# Mutating a minibinder against a clostridial universal stress protein

The target is a nucleotide-binding universal stress protein of the UspA family, from Clostridia.

Target sequence: MLSKLAEELLAKNQLEAVNTSIDRIILAVDGSAPAIEATKYAIGLAKRNSSEIIAIFVDPDGEDAVIPENEWELLAKKTKRVRYGLAGLKLAHKYGKAYCINVKLLLLSGNPVKQIINVAEKEGADLIITGDTGLTGIKRIALGSIAEAVVEASDVPVLVVKGRKIL

Starting minibinder, 70 residues: MRAIELVEERRLPSGRLQFRARLNEGARPVPGAEGRLLDIDVPPGTEVELYVKVDPSDEEAVEAFRALRR

Folding the sequences together gives this model.
Amino acid sequence: MLSKLAEELLAKNQLEAVNTSIDRIILAVDGSAPAIEATKYAIGLAKRNSSEIIAIFVDPDGEDAVIPENEWELLAKKTKRVRYGLAGLKLAHKYGKAYCINVKLLLLSGNPVKQIINVAEKEGADLIITGDTGLTGIKRIALGSIAEAVVEASDVPVLVVKGRKIL
Amino acid sequence: MRAIELVEERRLPSGRLQFRARLNEGARPVPGAEGRLLDIDVPPGTEVELYVKVDPSDEEAVEAFRALRR
């Protein structure tokens, strides 16, 4: 009788703990301040859970594609948005190295929401982390629609990091 | 202010429930949802919202999220 109650509590916690493992996190970045706050949060969470991170920037210009790494710097020279996105990717990697977290980087093009969801599915992600706004959110709050669309489209939990004081 | 607040619950066209929870400083896993959620430790001054879609047949998860209203 008494051991049965203890067994139920332990079984529930053990089963739930196994199912709550955060092995793989998708981190959406674009070089904006909200994305940097989301990066810091994701690194802390990954440290606690021994997770790996796949940091993603999606260039909305062009067709759905994976951009080969040897093309990243050239593309960043051509467009400001890619330059900021690549900086965001590099910052996530730098934080990962500082905290001994495996951070894989992907630069994609095409529909940001579709690409984020596709990677989450392909990689078997347990969680998506994003900032609440993008690069244009500093003066135009109406442009937080990518985070909202990811929330609507995602079958895995989505954490939106809002930061402290976003102007 | 509570450490975890249920901000919104809505039924999606798919029939699933979407919960939006605000995680404040000191947030802890909800009982019963801990098997569905991260062990989240929110740093001071950071506001985080968690969006989770739950099948209505998963009664334990539904009750865990609804308990956050109190």

All structures and binding effects here are model predictions, and experiments might show something different.

## Y51L

Binder Y51, on strand 5, lay against target V151 and V160 and made a backbone hydrogen bond with V158. Replacing it with leucine left the modelled interface about as good as before. L51 kept the backbone bond and packed on target E148 and V151. The binder shifted, losing its R10 salt bridge to target E152 but bringing L12 against that residue. The aromatic ring therefore seemed dispensable, and the parent sequence was kept.

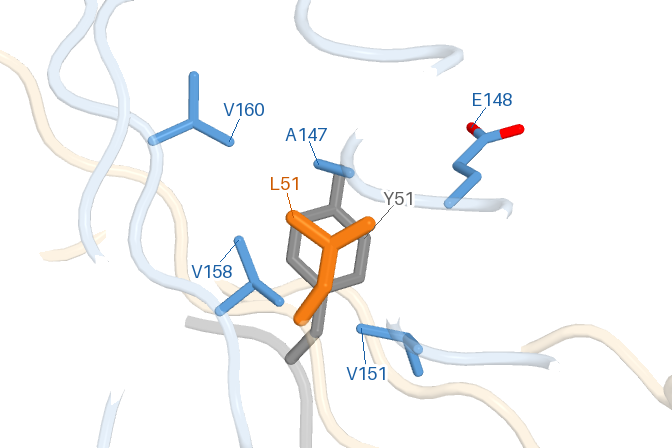
Y51L near target E148, V151, V158 and V160, with the old side chain in gray, the new one in orange and target residues in blue. These views use one predicted model apiece and draw its polar contacts as dashes; only those that persist from model to model count as bonds in the text.

## E49G and L50Q

Both mutations fell on strand 5, where E49 paired its backbone with target V160 and packed on K162, and L50 rested on target L159. The modelled interface deteriorated sharply, and the binder could no longer be placed reliably. Glycine tends to loosen a strand, and glutamine puts a polar amide against a hydrophobic partner, so either could have been responsible.

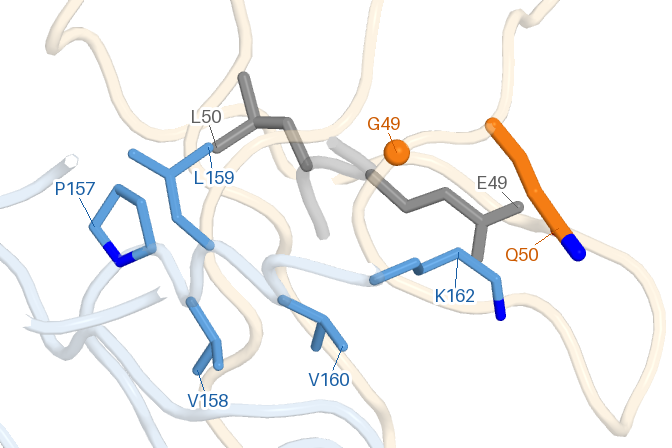
E49G and L50Q overlaid on the parent's pose, beside target L159, V160 and K162.

## R36L

R36, on binder strand 4, only grazed target E16 and T20. With leucine there, the modelled interface was essentially unchanged. The binder moved somewhat and L36 found no lasting partner, suggesting that the arginine contributed little in this background.

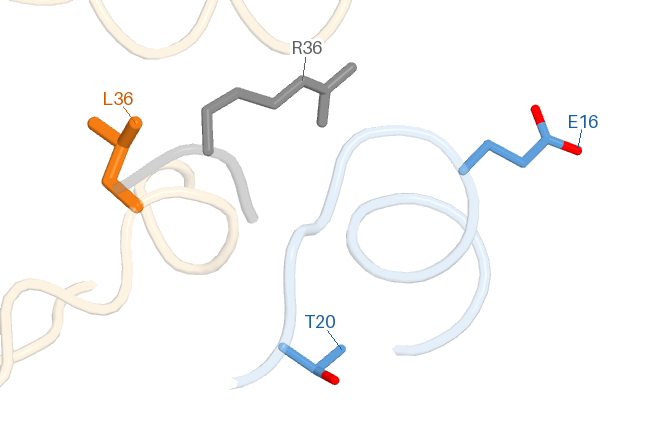
R36L with target E16 and T20.

## K53E

Further along strand 5, K53 hydrogen-bonded to the backbone of target V151, E152 and S154. Reversing its charge made the modelled interface deteriorate, leaving no dependable pose. Exposed carbonyls at the end of a helix suit an ammonium group, whereas a carboxylate was probably repelled by them and by the acidic target residues E152 and D155.

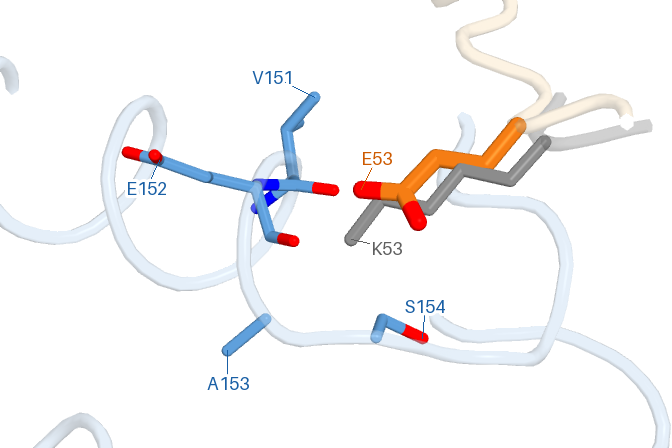
K53E beside target V151, E152, A153 and S154.

## R16D and K53I

This design changed R16, on strand 2, which formed a salt bridge with target D155, together with K53, the donor to the neighbouring target backbone. A large deterioration of the modelled interface followed, and the binding mode became uncertain. Aspartate would face a like charge and isoleucine cannot replace the lysine's hydrogen bonds, although the two effects could not be separated.

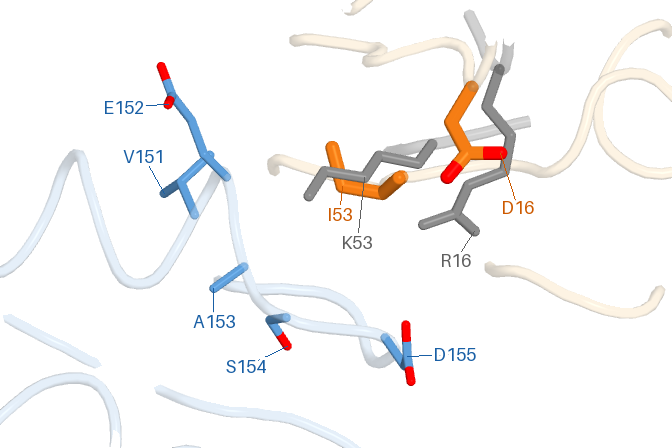
R16D and K53I near target E152, S154 and D155.

## E47L and L50Q

E47 packed on target K162 and paired with its backbone, while L50 covered target L159. With both mutated, the modelled interface deteriorated severely and no trustworthy pose emerged. Glutamine at position 50 had now appeared in two such designs, which cast suspicion on a polar group there, but it was never tested alone.

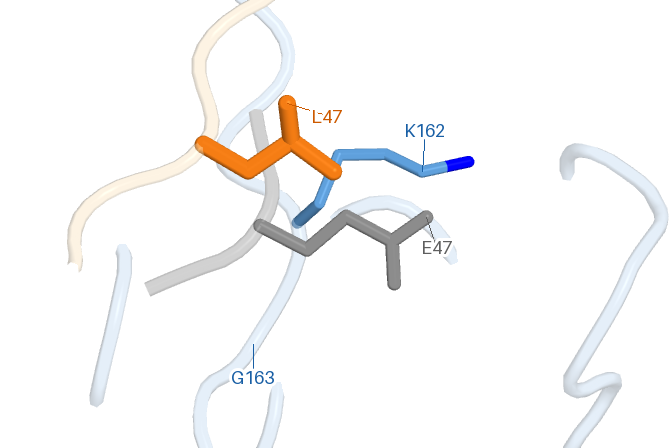
E47L next to target K162 and G163.

## L50M

Here the leucine resting on target L159 became methionine. The modelled interface held steady. M50 still packed on L159 despite a shift in the pose, consistent with a position that needs hydrophobic character but accepts more than one shape.

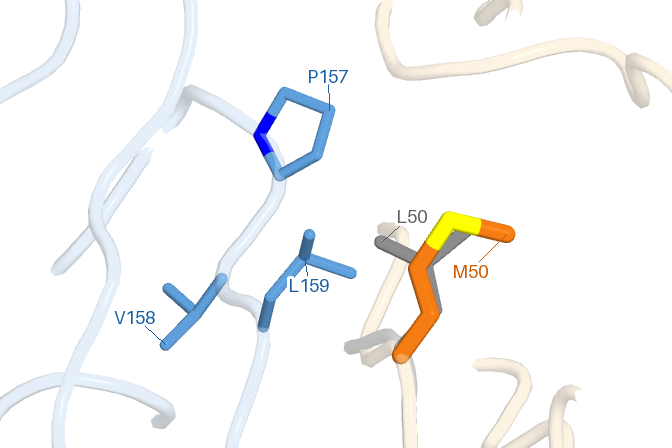
L50M against target P157, V158 and L159.

## R36E and K53E

Two basic residues became glutamate: R36, at the fringe near target E16 and T20, and K53, bonded to the target backbone at V151, E152 and S154. The modelled interface deteriorated greatly, with no well-defined placement. The loss exceeded that of K53E alone, so R36E apparently added to it, perhaps through repulsion from target E16.

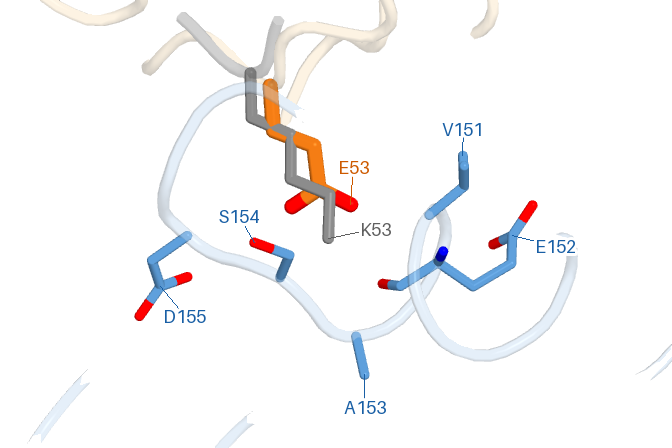
K53E with target V151 through D155.

## E60P

E60 sat in binder helix 1 and had no persistent contact with the target. On its mutation to proline, the modelled interface improved greatly, and this design became the parent sequence.

P60 made no steady contact either. The gains came elsewhere, as binder L37 paired its backbone with target N19 and the backbone of binder D39 bonded to target N49, although binder R28 also approached the like-charged target R48. Proline can stabilize the start of a helix, but the contacts do not explain how this mutation produced the gain.

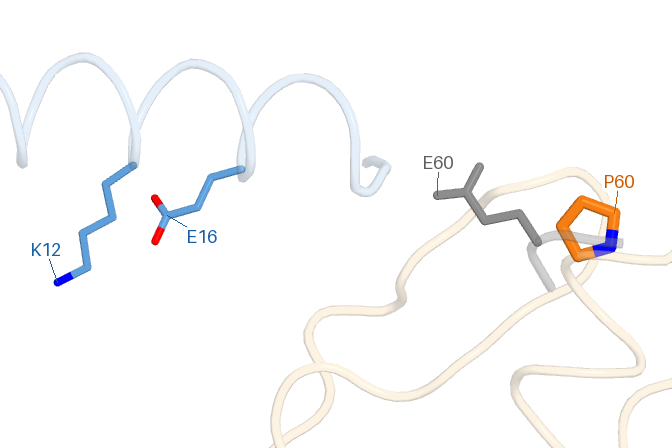
E60P with target K12 and E16.

## P29Q

P29, on binder strand 3, likewise had no stable partner on the target. Glutamine there improved the modelled interface and was carried forward with E60P. Q29 hydrogen-bonded to target N19, something proline's side chain cannot do, and this plausibly helped. Meanwhile, binder L37 lost its backbone bond to N19, and the salt bridge with target R48 passed from binder D41 to D39, which also packed on that arginine.

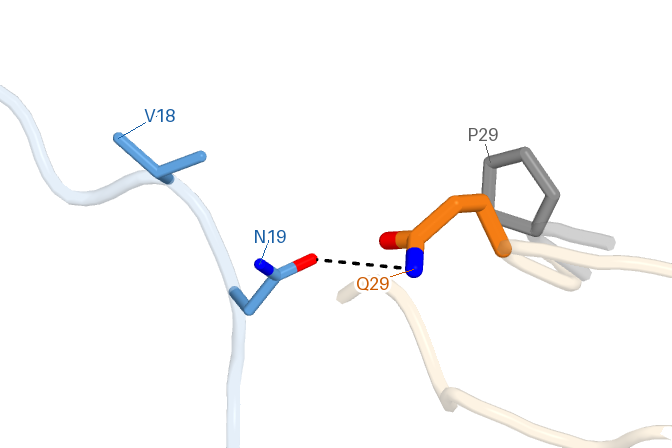
P29Q near target V18 and N19.

## P13R

P13 lay in a binder loop with no regular target contact. The modelled interface was indifferent to arginine at this position. R13 found no partner either, presumably being too far from the target, and the parent sequence stood.

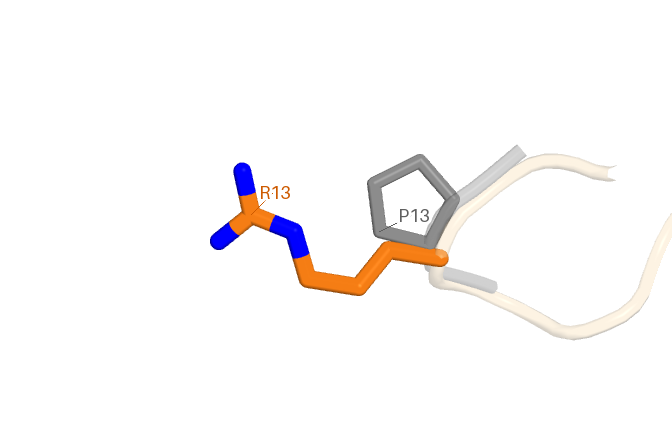
P13R, with no target residue close enough to draw.

## K53P

In the current parent sequence, K53 bonded to the backbone of target E152 and S154 and packed on S154. Proline made no appreciable difference to the modelled interface and was not adopted. P53 packed on target D155 and V156, and binder V48 reached target V161. The lysine's hydrogen bonds were thus replaceable, which suggested that the trouble with K53E had been its negative charge.

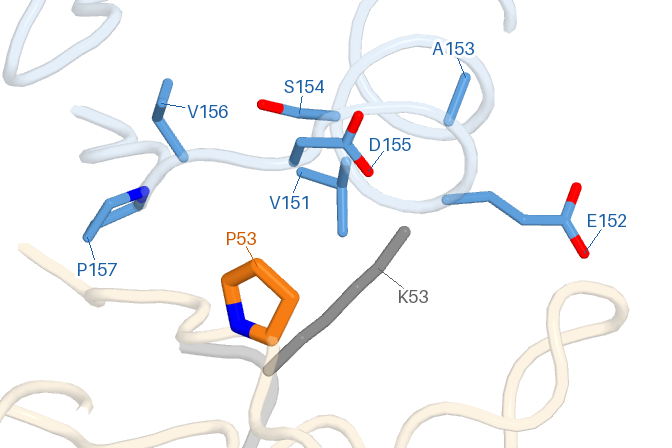
K53P beside target V151 through P157.

## D41F

Binder D41, in the loop before strand 5, packed on target R48 and made a backbone hydrogen bond to target Y41. With phenylalanine, the modelled interface neither improved nor deteriorated. F41 preserved both contacts, while binder R28 and D39 stopped packing on R48 and binder V48 touched target V161. The larger side chain seemed to redistribute packing without a net gain.

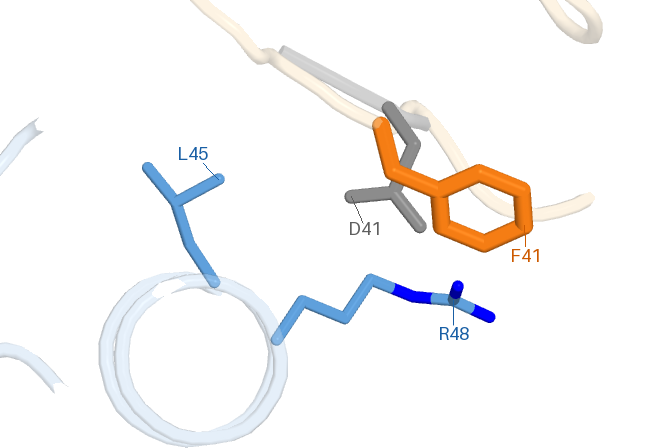
D41F near target L45 and R48.

## R10K and D39H

R10, on strand 1, by now only brushed target E152. D39, on strand 4, packed and formed a salt bridge with target R48, and its backbone bonded to target N49. The two mutations left the modelled interface at much the same level, and neither was kept. K10 had no steady partner, while H39 retained the N49 bond and packed on target T20. Binder D41 resumed the salt bridge with R48, which may have compensated for the lost aspartate.

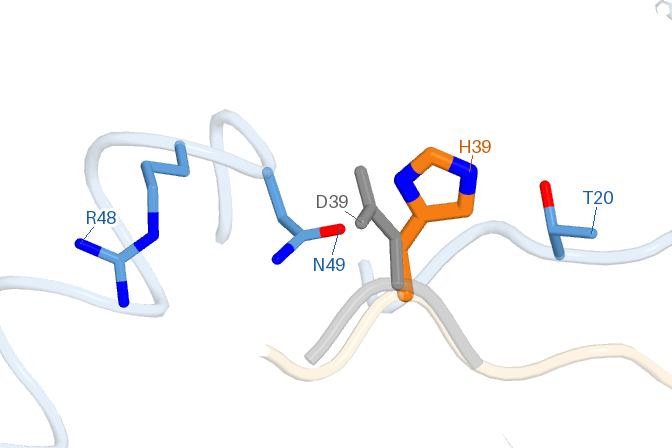
D39H among target T20, R48 and N49.

## D39P and L50I

This design replaced D39, the partner of target R48 and N49, and L50, which lay on target L159. Together the mutations improved the modelled interface, giving a new parent sequence.

P39 kept the backbone bond to N49 and packed on target T20, I22 and N49, while I50 covered target P157 as well as L159. Binder I40 settled on target I22 and L127, binder R36 packed on target N19, and binder R28 withdrew from the like-charged target R48. Broader hydrophobic packing was the likely benefit. Proline may have stiffened the approach to the loop, and β-branched isoleucine suits a strand, but neither was tested alone.

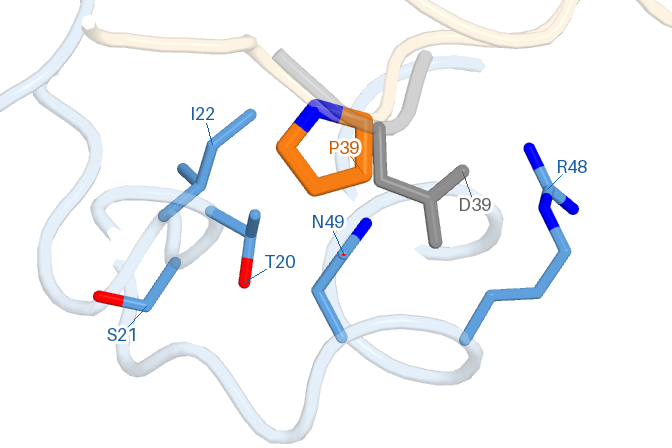
D39P with target T20, I22, R48 and N49.

## K53P with P39 and I50 in place

K53 now bonded to the backbone of target V151, E152 and S154 and packed on S154. Proline again left the modelled interface roughly level, so lysine stayed. P53 packed on target D155 and V156, and binder L12 and Q18 picked up target E152 and V151, respectively. These gains may have been offset as binder R36 lost target N19 and D126, and binder L38 lost target I22.

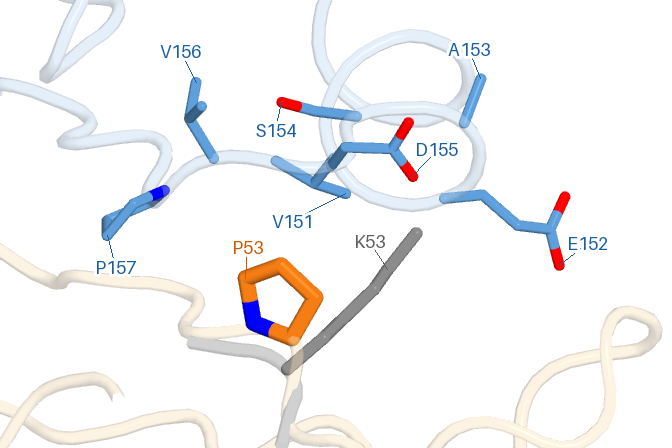
K53P alongside target V151 through P157.

## E47R

E47 still packed on target K162 and paired with its backbone. Swapping its charge brought no real change in the modelled interface. R47 kept both contacts, though it came close to the positive target K165. The main chain probably mattered more here than the charge.

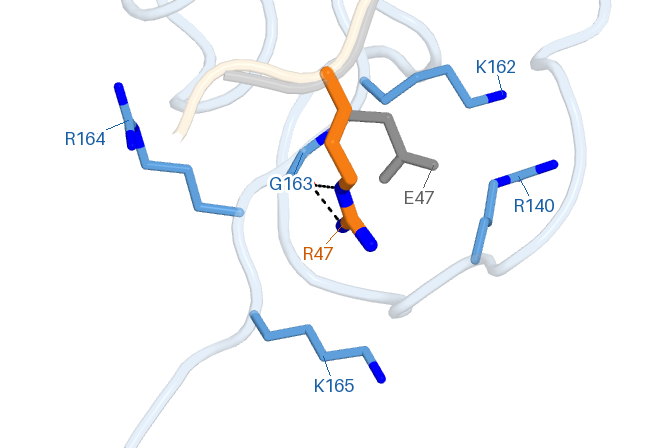
E47R near target K162, R164 and K165.

## L12T and P13R

Neither L12, on strand 1, nor the adjoining loop residue P13 consistently touched the target. The modelled interface remained comparable after both were mutated. T12 and R13 also lacked steady contacts, which likely explains the tolerance, although binder L38 lost its packing on target I22. The parent sequence was retained.

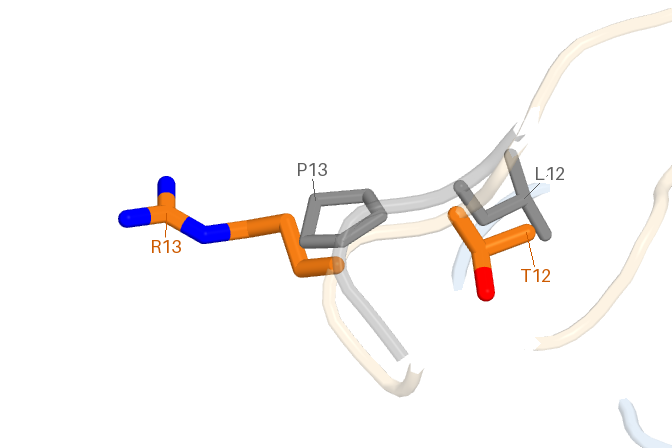
L12T and P13R, with no target residue near enough to show.

## What the predictions favor for this target

The best design combined P29Q, D39P, L50I and E60P. Its modelled interface was greatly improved over the start and was predicted with confidence.

Final sequence: MRAIELVEERRLPSGRLQFRARLNEGARQVPGAEGRLLPIDVPPGTEVEIYVKVDPSDEPAVEAFRALRR

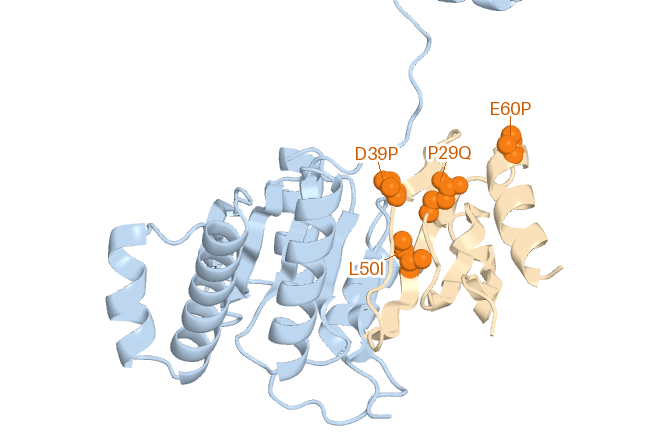
The whole final complex, with the target in pale blue, the binder in pale orange and the side chains that differ from the start as orange spheres.

The predictions favor a binder that pairs with the target's exposed strand, with the backbones of binder residues 47, 49 and 51 bonded to target K162, V160 and V158. Hydrophobic side chains complete the seam: binder V48 on target Y41 and L159, I50 and V52 on target P157, and tyrosine or leucine at 51 on target V151. Position 50 accepted leucine, methionine and isoleucine, while position 47 took either charge.

Beside this strand, the models favor nonpolar packing from binder L38, P39 and I40 around target I22, with a hydrogen-bonding residue at 29 for target N19. Proline at 60 gave the largest single gain, apparently indirectly. Salt bridges lined the final interface, from binder R16 to target D155, R36 to D126 and D41 to R48, though the last could pass to a neighbouring aspartate.

The predictions argue against negative charge facing target E152 and D155, and binder position 53 did well with lysine or proline. Glutamine at 50, glycine at 49 and aspartate at 16 also look best avoided, though each was seen only alongside another mutation.